# Minibinder substitutions against a Dermanyssoidea LRAT domain-containing protein

The binder covered a largely hydrophobic surface of helices and neighboring loops on an LRAT domain-containing protein from Dermanyssoidea. It was a helical minibinder of 75 residues. All structures and binding effects were computed, and none was measured experimentally.

Target sequence: MPQSNATTFGLGAFVPAADLVPELKVGDIVEIDRTLYAHWAVHVGDGRVVHVAGPSEEDIPSEPWALVHLCPLAELAGCSRVRVNNKSVRAKERKVRSLDGTQVAARALAQRGHKLDFNFLTRNAEFYATQWKYGQGWSDQGAVALSVMKPLGADLEVGHNTLLTGLQAVFGSPILSYMRHNLPPRSPRTPQKRPPQANSLTAA

Starting binder, the first lead: MSKVERKIKEFANKIKDLDPEELLEYLKKFVKENPDNKIVILVAVALSAGTIIESKSLSDEEKIDYIERIFETIQ

Folding the sequences together gives this model.
Amino acid sequence: MPQSNATTFGLGAFVPAADLVPELKVGDIVEIDRTLYAHWAVHVGDGRVVHVAGPSEEDIPSEPWALVHLCPLAELAGCSRVRVNNKSVRAKERKVRSLDGTQVAARALAQRGHKLDFNFLTRNAEFYATQWKYGQGWSDQGAVALSVMKPLGADLEVGHNTLLTGLQAVFGSPILSYMRHNLPPRSPRTPQKRPPQANSLTAA
Amino acid sequence: MSKVERKIKEFANKIKDLDPEELLEYLKKFVKENPDNKIVILVAVALSAGTIIESKSLSDEEKIDYIERIFETIQ
């Protein structure tokens, strides 16, 4: 296993989705490397995953809500590398145990098509994946981001809102999504749904 | 307060005093100086972009241009 020390104890290296799919178990949490942040999904069988994302499967929706999607991991990941990260070390620290994998999948699938509250720093894709697997949602990525912002002190709420606005502008904006689609692709398309362009036009 | 937390506090305070071109240059430098800390870079990028969006002096067209240029710093 190359880079075992670089991927922390018990975690494998990030690999292309095609290489990971044969190793997945039902109920595995999949971490998708998006360079500056990770997106998260739960494997429900046959290389298909359930995840929380915007209406067009954007990782960071422009609305304070997201949808629950079911799609092939290969399509969701595109060129992003992936790994299994069941977050077992953090689960042990939190004194929670994983549900059986079929129960994890059933919980995730039961919410398919539902709207869920979304906030990148709190109720994000990682939060819902852990909620499905462990019955208790949390986000280490979100908690670290909040911790990094804590020294803003009395301006923490202002910094929080500015940060969320910025994340949505860079990663959730239909204008930037349009521009990304009109540049040479860096990853394969996720063809299951077209982005609903109306959401950003009405958000002003 | 950790080194990471001090860096973000300094970044946030600094960009309050910068015009958009200065902010973009400072962000580029910050990203290059912190290549291994993805969360720190993400927070800096997001605060920069949020500051641009919240500007009362920039047109919508200018905001879009700066957001695209901010996105390019992390490619």

## Round 1: L42K

L42K gave a far poorer predicted binder than the starting design. Leu42, on binder helix 3, had nestled among target Leu36, Tyr37, Phe120, Leu167 and Phe171. The lysine variant could not be placed reliably, probably because this hydrophobic pocket offered nothing to offset a buried charge.

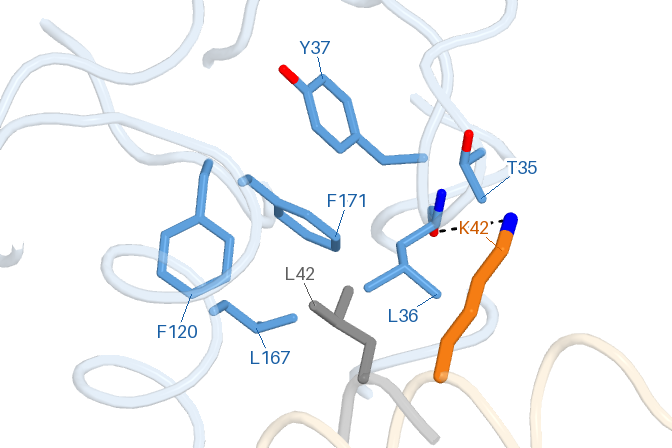
L42K is shown with the old side chain gray, the new one orange, and target residues including Leu36, Phe120 and Phe171 blue. Throughout, dashed lines are the polar contacts of just the one model drawn; the discussion ignores those that don't recur across predictions.

## Round 2: K16P/I39D

With K16P/I39D, predicted binding was sharply reduced. Lys16 on binder helix 1 had formed a salt bridge with target Asp155, and Ile39 on helix 3 had rested against target Val144 and Ala145. No dependable pose emerged. Either a helix disturbed by proline or a charge against nonpolar residues could have been responsible.

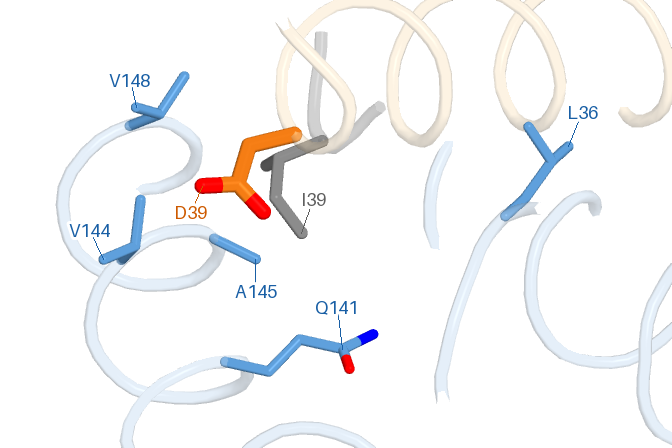
I39D is shown with target Val144, Ala145 and Val148.

## Round 3: L47E

L47E was computed to be strongly unfavorable. Leu47 on binder helix 3 had covered target Thr162 and Leu163, whereas the variant's placement was uncertain. Stripping water from a carboxylate at this spot was probably costly.

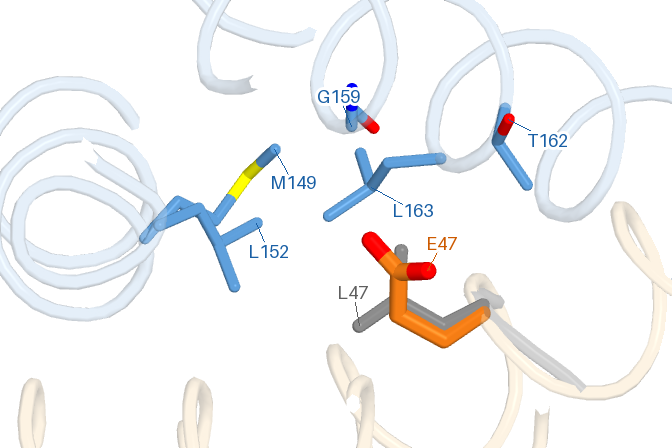
L47E is overlaid on the earlier design's pose, near target Thr162 and Leu163.

## Round 4: E68P

E68P left predicted binding essentially unchanged, and the starting design remained the current lead. Neither residue at this helix 4 position made a lasting target contact, which may explain why even proline was tolerated.

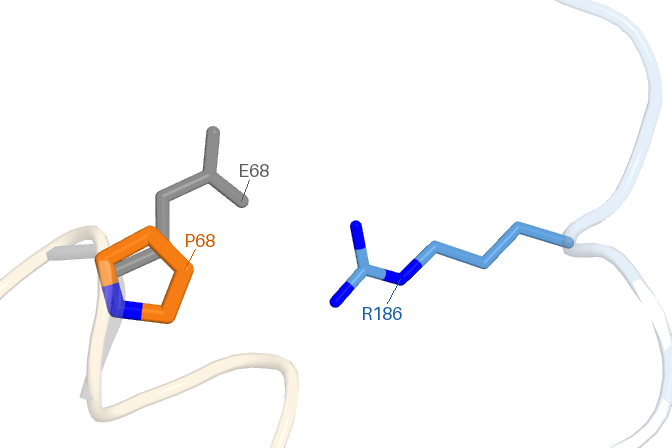
E68P is shown with target Arg186, with the old binder overlaid on the new pose.

## Round 5: A46G

A46G produced a better predicted binder and became the current lead. Ala46 on binder helix 3 had pressed against target Leu163 and Leu167; glycine only grazed these, along with Thr162 and Gly166. Binder Glu5 gained contact with target Val148, while binder Val43 lost target Leu163. Glycine usually costs helix stability, but removing the methyl group may have let the two helices fit together more comfortably.

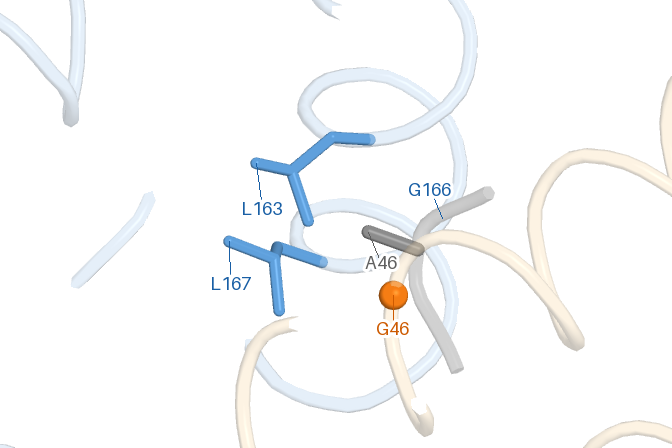
A46G is shown with target Leu163, Gly166 and Leu167.

## Round 6: L42W/E68D

L42W/E68D underperformed the current lead by a wide margin in silico. Trp42 kept most of leucine's target partners, losing Phe171 and adding Leu121 and Ala145. The binder shifted, and its Lys16 and Val43 parted from target Asp155 and Met149, respectively. Binder position 68 still had no stable contact, so an oversized tryptophan was the likelier cause, although it was not tested alone.

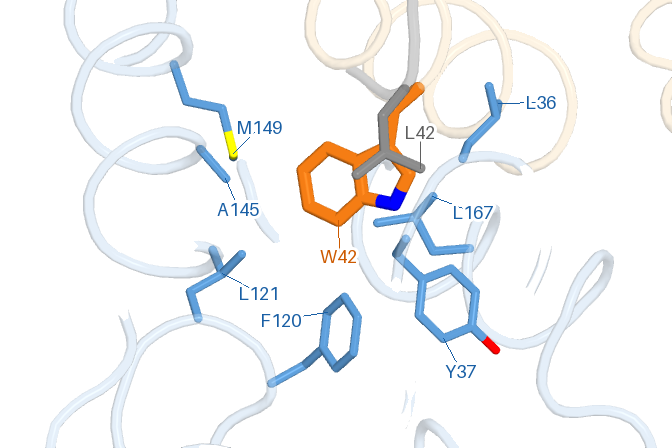
L42W is shown among target Leu36, Tyr37, Phe120 and Leu167.

## Round 7: E54S/I67L

Predicted binding was about the same with E54S/I67L, which was not kept. On binder helix 3, Ser54 gave up glutamate's hydrogen bond to target Thr162. On helix 4, Leu67 retained target Ala169 but lost Val170, while elsewhere binder Leu47 reached target Gly159. The lost contacts appeared dispensable, unless the changes offset each other.

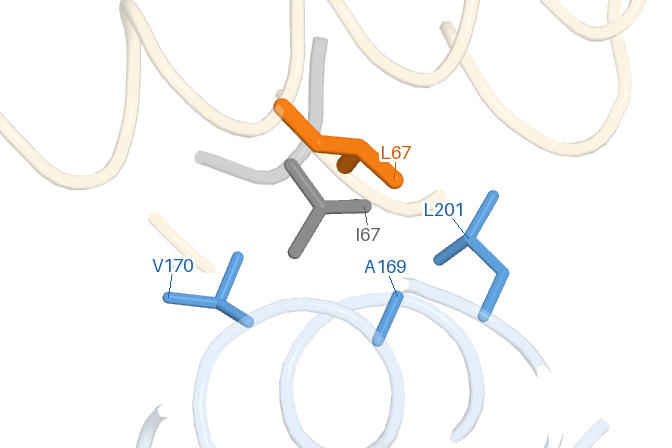
I67L is shown with target Ala169, Val170 and Leu201.

## Round 8: E54K/F71R

E54K/F71R improved predicted binding and joined A46G in the current lead. Like glutamate, binder Lys54 hydrogen-bonded to target Thr162, and it also bonded to Asn161. On binder helix 4, Arg71 preserved phenylalanine's contact with target Val170 and added hydrogen bonds to the backbone of Ala169 and Val170. Binder Ile8 also met target Met149. Long hydrogen-bond donors plausibly suited these polar groups, since carbonyls near a helix end often lack partners, but neither substitution could be credited separately.

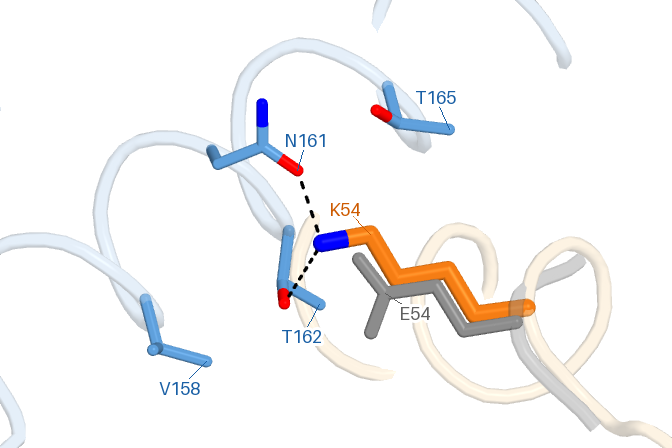
E54K is shown with target Asn161, Thr162 and Thr165.

## Round 9: E5I/K38S

E5I/K38S made a much poorer predicted binder. On binder helix 1, Ile5 touched target Val148 and Pro151, as glutamate had. On helix 3, Lys38 had formed a salt bridge with target Asp33 and a hydrogen bond to the Thr35 backbone; serine merely brushed Thr35 and Leu36. Binder Met1 and Ile8 lost contacts, and Lys9 moved from target Pro151 to Leu152. These changes did not reveal which substitution mattered.

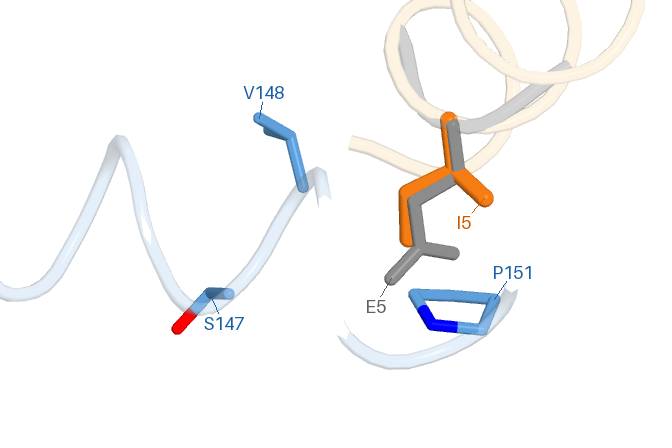
E5I is shown with target Val148 and Pro151, with the old binder overlaid on the new pose.

## Round 10: E5Q

E5Q was computed to be neutral and was not carried forward. Binder Gln5 stayed against target Val148 and Pro151 and added a hydrogen bond to the Ser147 backbone. Competition from water may have made that bond worth little.

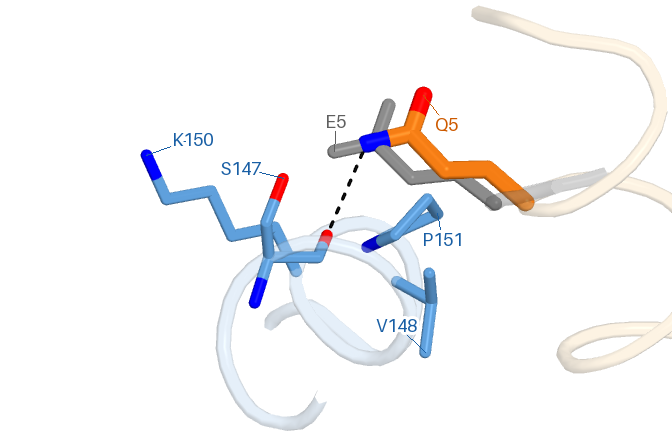
E5Q is shown with target Ser147, Val148 and Pro151.

## Round 11: K38S/K54Y

K38S/K54Y greatly reduced predicted binding. Binder Ser38 touched target Leu36 in place of lysine's links to Asp33 and Thr35. Binder Tyr54 lay against target Thr162 and Thr165, trading hydrogen bonds with Asn161 and Thr162 for bonding to Thr165. Binder Ile8 and Leu42 also lost contacts, while Val43 reached target Val148. Serine came under suspicion because round 9 shared it, but it was not isolated.

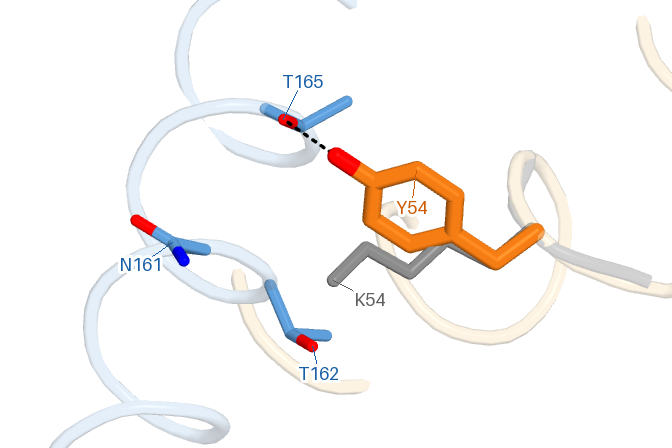
K54Y is shown with target Asn161, Thr162 and Thr165, with the old binder overlaid on the new pose.

## Round 12: K38P

K38P roughly matched the current lead in silico and was not adopted. The binder shifted, with Pro38 leaning on target Leu36 and the bonds to Asp33 and Thr35 gone. Losing those bonds therefore seemed insufficient to explain the serine variants. Proline may have compensated through nonpolar contact, and it often fits near the start of a helix.

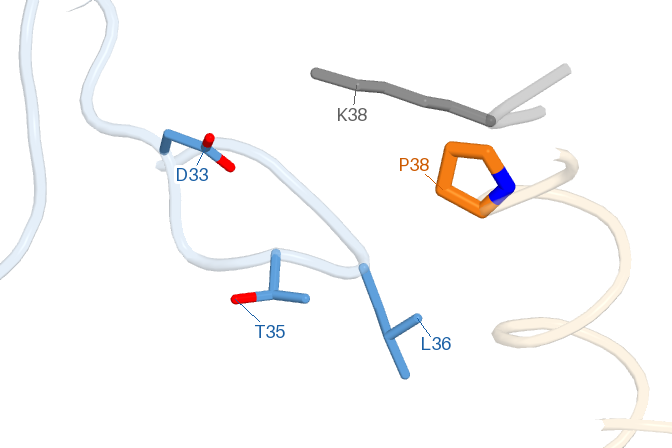
K38P is shown with target Asp33, Thr35 and Leu36.

## Round 13: E5Q/K38P

The combination E5Q/K38P left predicted binding about level, so the lead stood. Binder Gln5 again bonded to the target Ser147 backbone, and Pro38 exchanged lysine's polar contacts for target Leu36. Substitutions that were neutral apart stayed neutral together.

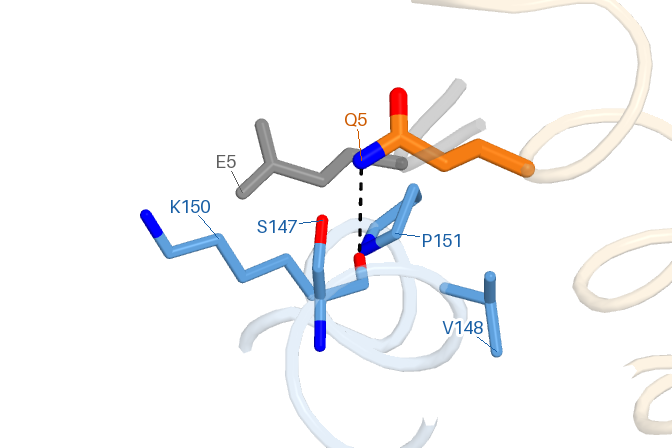
E5Q is shown beside target Ser147, Val148, Lys150 and Pro151.

## Round 14: K38P/I53V

K38P/I53V was neither a better nor a poorer predicted binder, and was set aside. Binder Pro38 again met target Leu36 in a shifted pose. On helix 3, the shorter Val53 kept target Thr165 but no longer reached Ala169, suggesting that this contact contributed little.

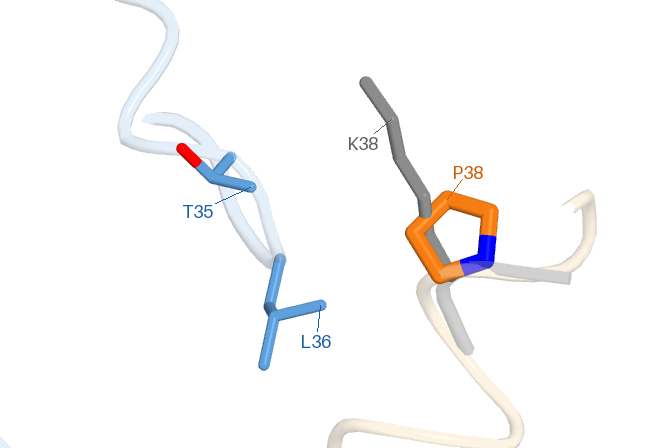
K38P is shown with target Thr35 and Leu36, with the old binder overlaid on the new pose.

## Round 15: E5Q/S57K

With E5Q/S57K, predicted binding was effectively unchanged, and the lead was retained. Binder Gln5 repeated its bond to target Ser147, while loop position 57 had no persistent contact as serine or lysine. Binder Ile64 and Ile67 picked up target Leu176 without evident benefit.

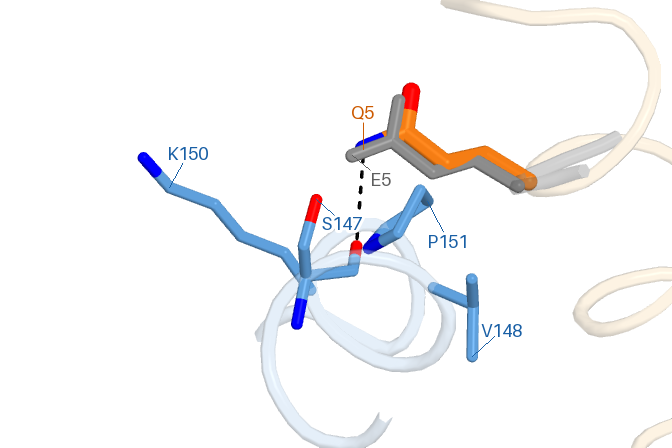
E5Q is shown near target Ser147, Val148 and Pro151.

## Round 16: N13E

N13E performed on a par with the current lead in silico and was not kept. Neither residue at this helix 1 position consistently engaged the target, so the added charge probably had little to act on.

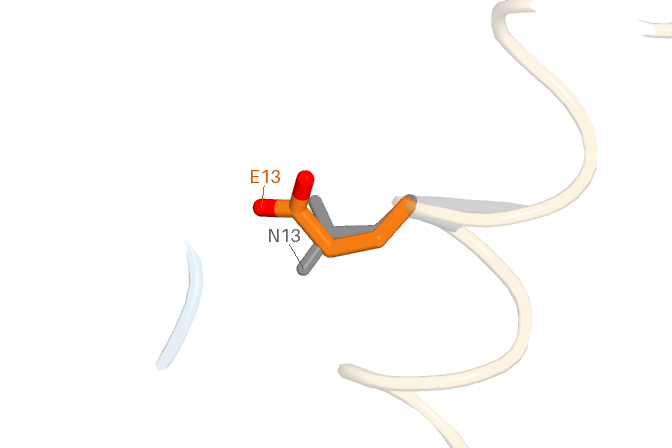
N13E is shown with the old binder overlaid on the new pose and no target residue near enough to draw.

## The final design

The best design carried A46G/E54K/F71R and was a far better predicted binder than the start, with a confidently modelled interface.

Final binder: MSKVERKIKEFANKIKDLDPEELLEYLKKFVKENPDNKIVILVAVGLSAGTIIKSKSLSDEEKIDYIERIRETIQ

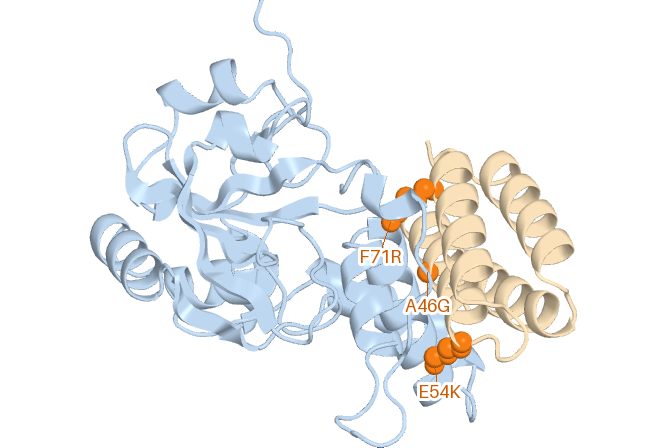
The final complex is shown with the target pale blue, the binder pale orange and the side chains that differ from the start as orange spheres.

## What the predictions favored

The predictions favored a hydrophobic face on binder helix 3: Leu42 against target Leu36, Leu167 and Phe171, Leu47 against target Thr162 and Leu163, and Ile39 against target Val144 and Ala145. Glycine was preferred to alanine at binder position 46. Around this core, the long donors Lys54 and Arg71 were favorable as a pair, reaching target Asn161 and Thr162 and the backbone of Ala169 and Val170.

Binder position 38 accepted lysine or proline and position 5 glutamate or glutamine, while the substitutions at 13, 57 and 68 offered no predicted gain. The clearest things to avoid were charged residues in the core, namely Lys42 and Glu47. Trp42, Ser38, Asp39, Pro16, Ile5 and Tyr54 also warranted caution, though each appeared only in unfavorable pairs of substitutions.